Interviewer: What is the target, and where is its binding site?

Designer: It is a collagen alpha-3(V) chain-like protein from Acanthomorphata, possibly a single domain. The site combines an exposed strand edge, nearby loops and a helix.

Interviewer: The target sequence is: MDPNQGCPCDAVRVFCNFTAGGTTCIDPRQTRIKIRREPDVKKSEFWFTEQNGGNKFEYAGVDVVQLRFLRLHSRTSFQHISLSCAANQSRAAAAESFSEIIRLMGDSGKEIDSHLITESRKGCEVDVVVRVRGSTELHRGDMEFLPVRDLGVETSSVSHLASEVAVVLGPLCFL

The starting design, a 78-residue minibinder, is: PPPGTRDIVVEGLRYRVTPLLERPTPEGAYAFVSMPPLTPAERRRAADPSLAGQRERARRLLIALRRARRYLRRLLNQ

Folding the sequences together gives this model.
């Protein structure tokens, strides 16, 4: 018998940031993700959910509805994601830059608009930040974006060898 | 209860903050935030399935998380 029956939150593990501004963050259930790029497939997009049995990214201890409302009541919400194309590459692949387009799927299944995304690329490493402002008024589009539920890479060329993109999925943070 | 554990009350609901004091960092600290065993009245409020009830639950949780952050900051920074 669960003494917390009737509460969707058993225990939420949070990181309390003491720096200026102060944030509280909720970790994803799995932080290290891989996306395979298949060599002999004609498609140019490779998504995590397609390679993970349709399962999207999960966030421990808080249900989907609570995550949406936590975001809406916050002044701002953001999530960091890091990508690398070099983790298991040959010497030639290790010299490459990350050239793929990064696409993100939001909480409702809607793709996140690029103007909400800030990217920083250095060689084979990419840092991505999604930032969404909260509102006392409902803004339908803003409700649909965080947390990130899926990530895809889009390439303009077909690879002859299977390769992997390594992803570090950061926590969903609130101000 | 573990050291530093504190109950925070937000609009009639209790949230238990349990700091993970073994590994603090200069930037911050982890904590568990949970609801201790609830009275039947508290359980009914916490379980309201309506959209309005779910919105209020999330709002109260956000307040509890912000208070937990302030509490941890004082506890660890003195």
């Amino acid at each position: 018998m669960d003494p917390n029956q009737g509460c969707p939150c058993d225990a939420v593990r949070v990181f309390c940031n003491f720096t200026a501004g102060g944030t509280t963050c909720i970790d994803p259930r799995q932080t290290r993700i891989k996306i395979r790029r298949e060599p002999d497939v004609k498609k140019s997009e490779f998504w995590f959910t397609e390679q993970n049995g349709g399962n999207k990214f999960e966030y421990a201890g808080v249900d989907v509805v609570q995550l949406r409302f936590l975001r809406l009541h916050s002044r701002t919400s953001f999530q960091h994601i890091s990508l690398s194309c070099a983790a298991n590459q040959s010497r030639a692949a290790a010299a490459e830059s990350f050239s793929e387009i990064i696409r993100l799927m939001g909480d409702s299944g809607k793709e996140i608009d690029s103007h909400l995304i800030t990217e920083s690329r250095k060689g084979c490493e990419v840092d991505v930040v999604v930032r969404v402002r909260g509102s006392t008024e409902l803004h339908r589009g803003d409700m649909e974006f965080l947390p990130v539920r899926d990530l895809g890479v889009e390439t303009s060329s077909v690879s002859h060898l299977a390769s992997e993109v390594a992803v570090v999925l950061g926590p969903l943070c609130f101000l | 209860p573990p050291p530093g554990t504190r109950d925070i009350v937000v609009e009639g609901l209790r949230y238990r903050v349990t700091p993970l004091l073994e590994r603090p960092t200069p930037e911050g600290a982890y904590a568990f935030v949970s609801m201790p065993p609830l009275t039947p009245a508290e359980r009914r409020r916490a379980a309201d399935p309506s959209l309005a009830g779910q919105r209020e639950r999330a709002r109260r949780l956000l307040i509890a998380l912000r208070r937990a952050r302030r509490y941890l900051r004082r506890l660890l920074n003195q």

How do they meet?

Designer: Binder residues 27 to 33 pair their backbone with target residues 12 to 18, while the binder's second helix lies across the target's F69, L70, H73 and F18. All structures and changes in binding here are computed, not measured. Each round modifies the incumbent, the best design so far, and is judged against it.

Interviewer: What does S34P do? The binder's S34 rests against the target's A11.

Designer: It is predicted to weaken binding greatly, and the complex cannot be modelled reliably. Proline lacks an amide hydrogen and restricts the backbone, so it probably distorts the end of the pairing strand.

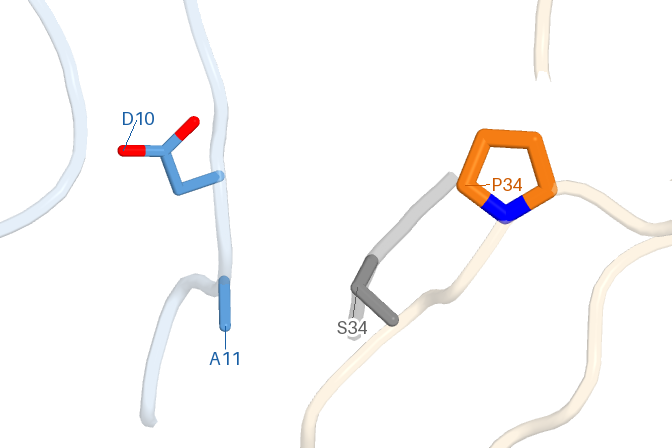
S34P laid onto the earlier pose near target D10 and A11, with the old side chain gray, the new one orange and target residues blue. Here and below, any dashes link polar atoms that lie close in one sampled model; the discussion ignores those that don't recur across predictions.

Interviewer: And A31E+A68V? The binder's A31 shares a backbone hydrogen bond with target V14, while A68 has no lasting target contact.

Designer: The pair ranks far lower, with no dependable pose. Both substitutions enlarge an alanine, so crowding is plausible, but their effects cannot be separated.

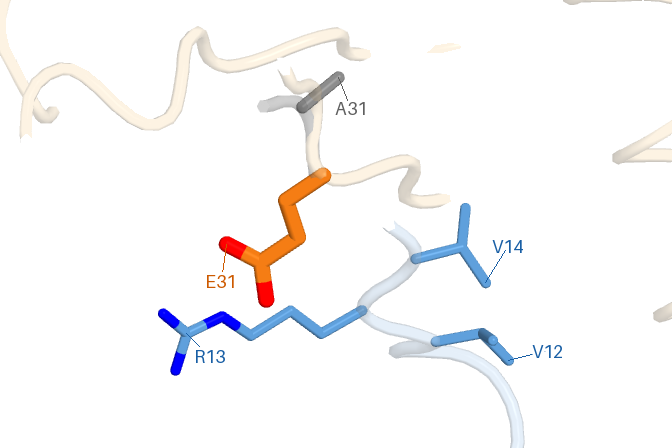
A31E beside target V12, R13 and V14.

Interviewer: F32R replaces a phenylalanine on the binder's strand that lies against target R13. What follows?

Designer: The modelled interaction gets much stronger, and this becomes the incumbent. R32 touches target A11 instead. The binder's L20, Y30 and R69 gain contacts with target R13, D27 and F18 respectively, while its M35 leaves target C7. The interface may settle better overall, but the contacts don't fully explain the gain, especially with another positive charge near target R13.

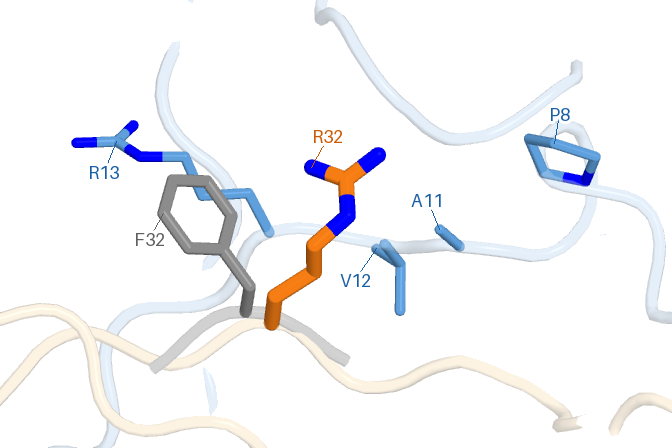
F32R with target P8, A11, V12 and R13.

Interviewer: What about R55A+L62T on the binder's second helix? R55 touches target F69 and makes a backbone hydrogen bond to target H73, which L62 also touches.

Designer: Predicted binding is about the same, so the incumbent stays. A55 retains the F69 contact, and T62 meets target L70 and H73 and hydrogen-bonds to target Q66. Binder R57 gains a salt bridge to target D63, but other contacts disappear. Gains and losses may cancel.

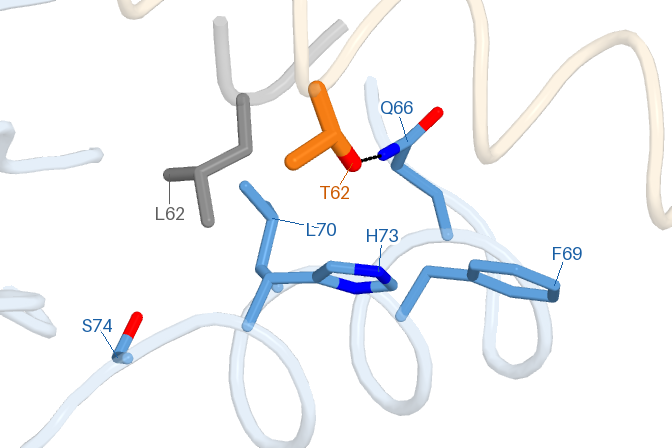
L62T among target Q66, F69, L70, H73 and S74.

Interviewer: The binder's L72 nestles against target C16 and F18. How does L72Y fare?

Designer: It is predicted to impair binding. Tyrosine keeps F18 but loses C16, and new contacts along the target's helix don't compensate. Leucine's shape probably suits touching both of these nonpolar residues at once.

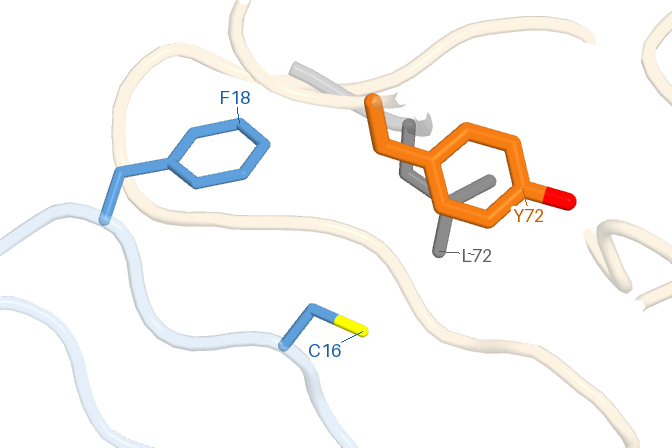
L72Y beside target C16 and F18.

Interviewer: R59K changes a binder arginine that leans on target H73. Does it matter?

Designer: The variant ranks lower. Lysine has no persistent target contact, and binder Y30 loses target D27. The charge is unchanged, so arginine's longer reach or flat guanidinium group may be what counts.

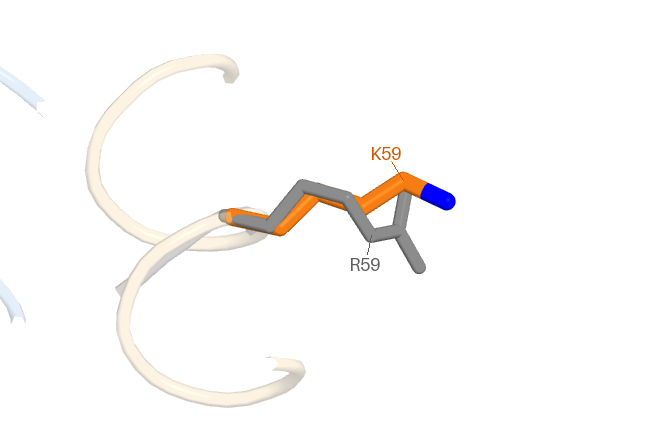
R59K, with the old binder laid onto the new pose and no target residue close enough to draw.

Interviewer: How about L21Q+Y30R? The binder's L21 is in a loop without regular target contact. Its Y30 touches target R13, V14 and F15 and hydrogen-bonds to target D27.

Designer: Together they are predicted to strengthen binding, and both enter the incumbent. R30 stays against F15 and forms a salt bridge with D27, while Q21 remains unengaged. The charge pair is the likeliest reason, though neither substitution is tested alone.

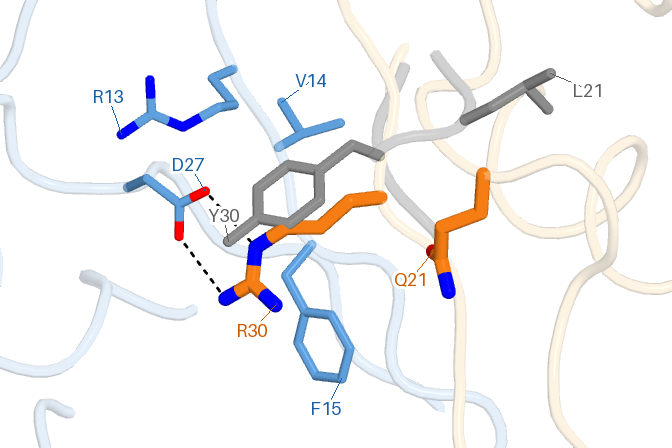
Y30R and L21Q, with target R13, V14, F15 and D27.

Interviewer: The binder's R69 stretches across target C16, F18, G22, T23 and T24. What happens with R69V?

Designer: The modelled interaction gets much weaker. Valine reaches only C16. It probably cannot cover the same surface, and branching next to the backbone is generally unfavorable in a helix.

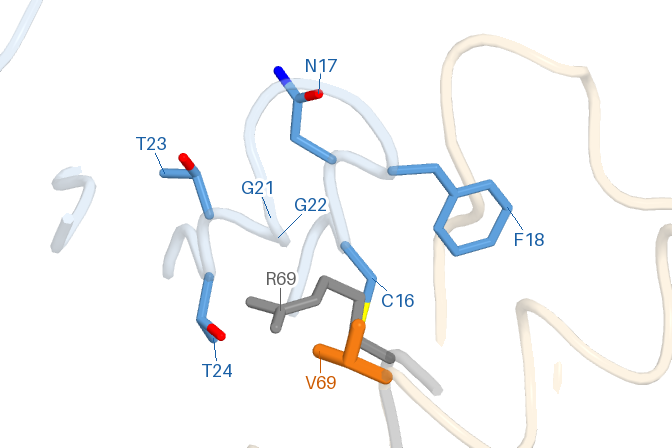
R69V near target C16, F18, G22, T23 and T24.

Interviewer: And L65N, where the binder's leucine sits against target T24?

Designer: That ranks far lower, and the binder's placement becomes uncertain. Asparagine is polar and a poor helix former, so it likely removes greasy surface and unsettles the helix.

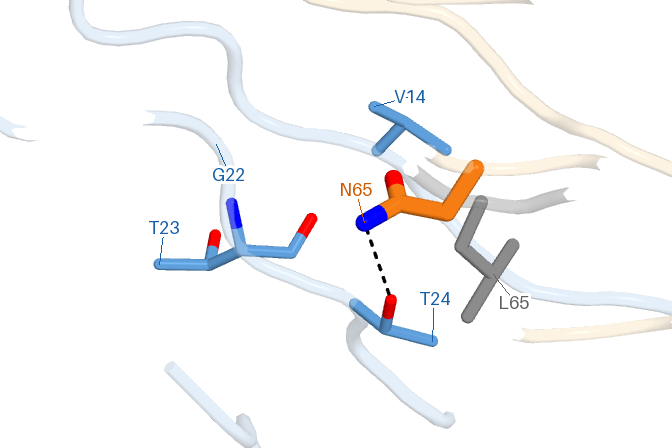
L65N with target V14, G22, T23 and T24.

Interviewer: What of R57H+L72I? The binder's R57 touches target Q66, and L72 still spans target C16 and F18.

Designer: The combination is predicted to weaken binding. H57 meets target P8 and hydrogen-bonds to the backbone of target G6. I72 keeps only C16, and binder P24 and R73 also lose interactions with F18. A looser hold on that ring may be responsible, but neither substitution can be singled out.

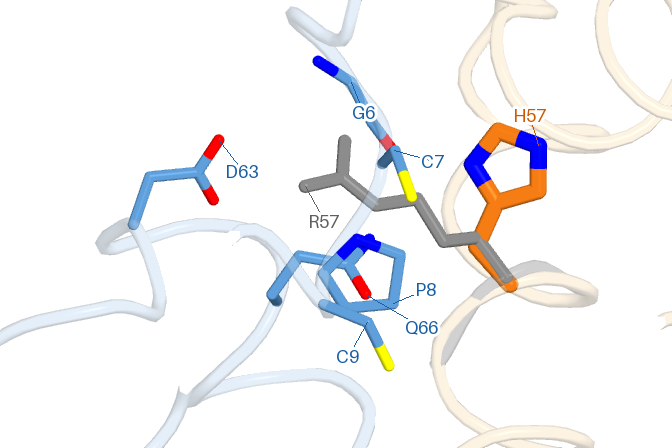
R57H near target G6, P8, D63 and Q66.

Interviewer: Consider R30D+R43I. The binder's R30 touches target F15 and pairs with target D27, while R43, in its first helix, has no consistent target partner.

Designer: Here the modelled interaction gets far weaker. D30 still touches F15, but the salt bridge is gone, as are some contacts with the target's helix. Placing a negative charge near D27 is the probable cause, although R43I may contribute.

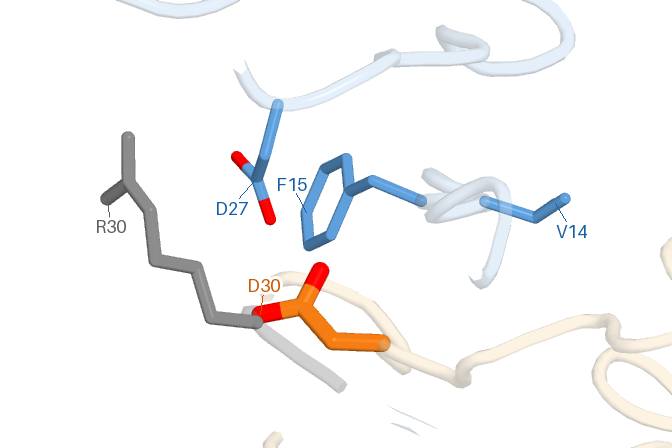
R30D beside target V14, F15 and D27.

Interviewer: The binder's L51 lies on target F69. What does L51M do?

Designer: Predicted binding is essentially unchanged, and the incumbent remains. Methionine makes the same contact, suggesting either nonpolar chain can serve.

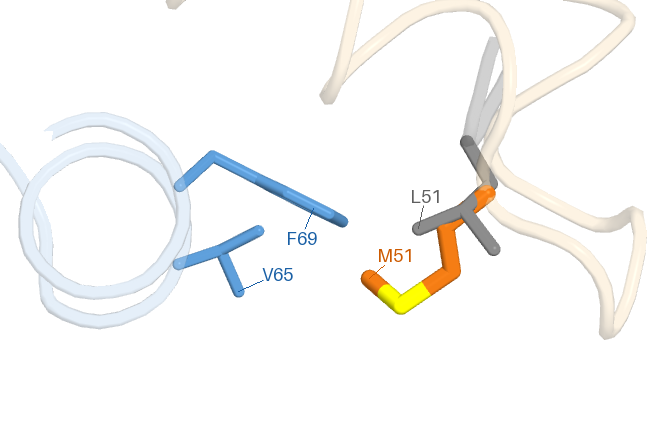
L51M with target V65 and F69.

Interviewer: And A29V? The binder's A29 has a backbone hydrogen bond with target C16 and touches target F18.

Designer: It ranks about level and is not carried forward. Valine keeps both interactions, though the pose shifts, gaining contacts at the target's helix and losing some around its strand. That looks like an even trade.

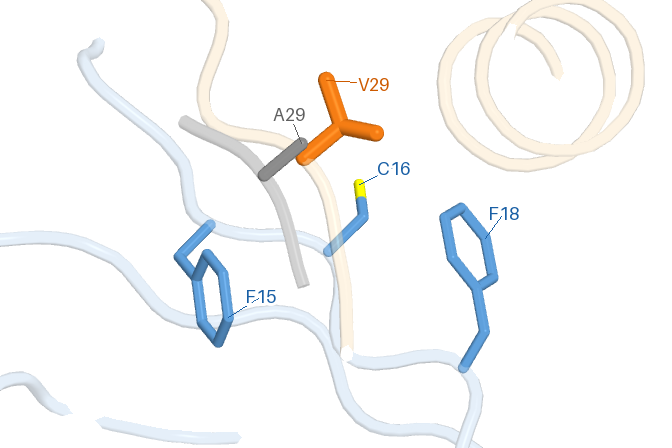
A29V beside target F15, C16 and F18.

Interviewer: The binder's A68 only grazes target C16. What comes of A68K?

Designer: It is predicted to impair binding severely, leaving no trustworthy pose. There is probably too little room for lysine. That would fit the earlier pair containing A68V, though A31E clouds that comparison.

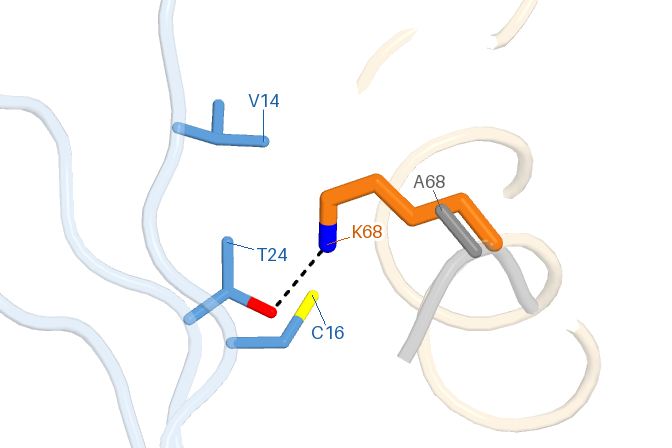
A68K near target V14, C16 and T24.

Interviewer: What about A58S? The binder's A58 touches target F69 and L70 and makes a backbone hydrogen bond to target Q66.

Designer: It is predicted to improve binding and joins the incumbent. S58 fits against Q66 and F69. The binder's M35, R59 and L61 gain contacts with target C9, F69 and Q66 respectively, while its Q54 loses its hold on the target's helix. Serine may reseat the binder's helix, but no new hydrogen bond explains the gain.

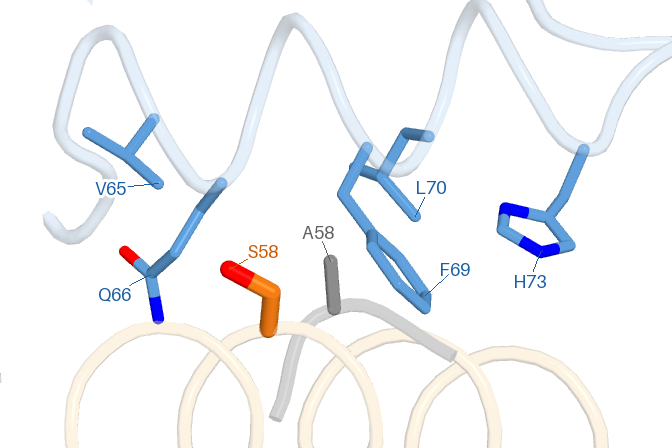
A58S among target V65, Q66, F69, L70 and H73.

Interviewer: The binder's G28 brushes target residues F15 through F18. How does G28L turn out?

Designer: It ranks far lower, and no convincing complex emerges. Glycine probably permits a close approach or a backbone shape that leucine prevents, right between two residues that hydrogen-bond to the target.

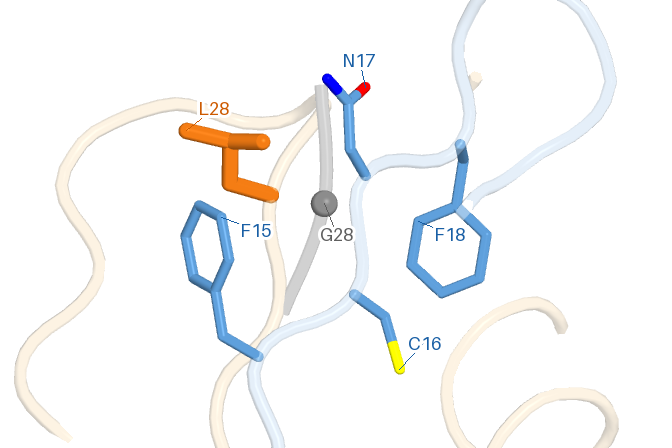
G28L beside target F15, C16, N17 and F18.

Interviewer: And A31S by itself, where the binder's backbone pairs with target V14?

Designer: It is predicted to weaken binding sharply. The backbone hydrogen bond survives, so the contacts don't explain it. Perhaps this spot is tight and poorly suited to polar groups, which would also fit the pair containing A31E.

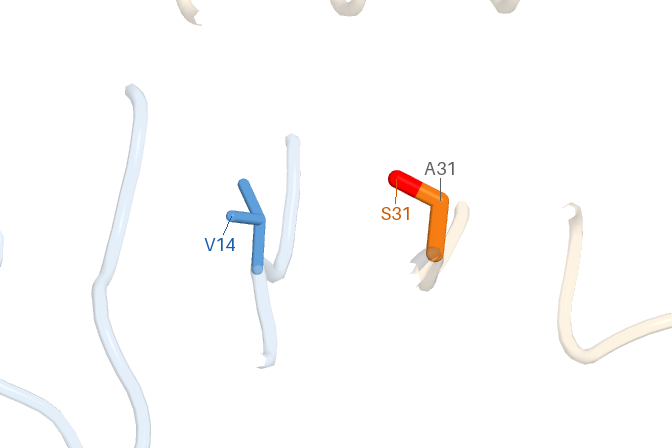
A31S next to target V14.

Interviewer: The binder's R69 now touches target C16 and hydrogen-bonds to the backbone of target G22. What does R69I do?

Designer: The modelled interaction becomes much weaker. Isoleucine touches target C16, F18 and G22 but cannot make that hydrogen bond, and binder R66 loses its bond to target H73. With valine faring similarly, the position seems to prefer a long, helix-friendly chain with a polar tip.

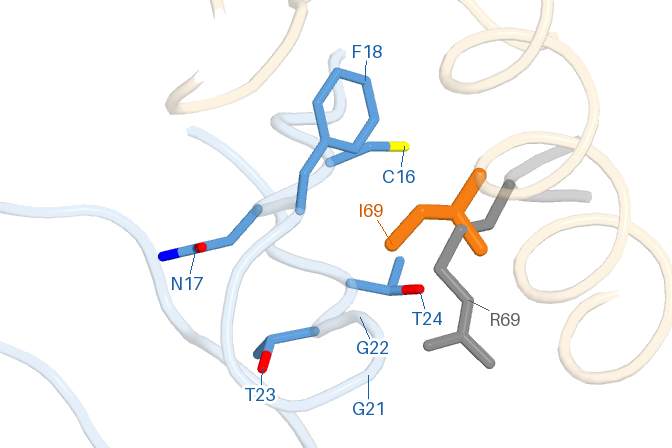
R69I near target C16, F18, G22 and T24.

Interviewer: Which design is best overall?

Designer: The one carrying L21Q+Y30R+F32R+A58S, which ranks far higher than the start and has a confidently predicted interface.

Its sequence is: PPPGTRDIVVEGLRYRVTPLQERPTPEGARARVSMPPLTPAERRRAADPSLAGQRERSRRLLIALRRARRYLRRLLNQ

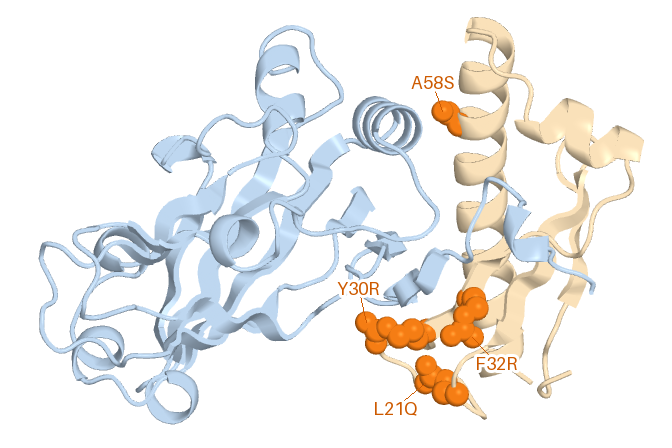
The whole final complex, with the target pale blue, the binder pale orange and side chains that differ from the start as orange spheres.

Interviewer: So what does this target want from a binder?

Designer: The predictions favor a strand whose residues 27, 29, 31 and 33 pair their backbone with target F18, C16, V14 and V12. On that strand they favor glycine at 28, alanine at 31, arginine at 30 facing target D27, and arginine over phenylalanine at 32.

On the binder's second helix, they favor serine at 58 and arginine at 59 against the target's helix, leucine at 65 by target T24, and alanine at 68. Arginine at 69 and leucine at 72 suit the patch around target C16 and F18. Binder positions 29 and 51 tolerate modest nonpolar changes.

The predictions argue against proline at binder position 34, bulk at 28 or 68, a polar group at 31 or 65, lysine at 59, valine or isoleucine at 69, tyrosine at 72, and probably a negative charge at 30.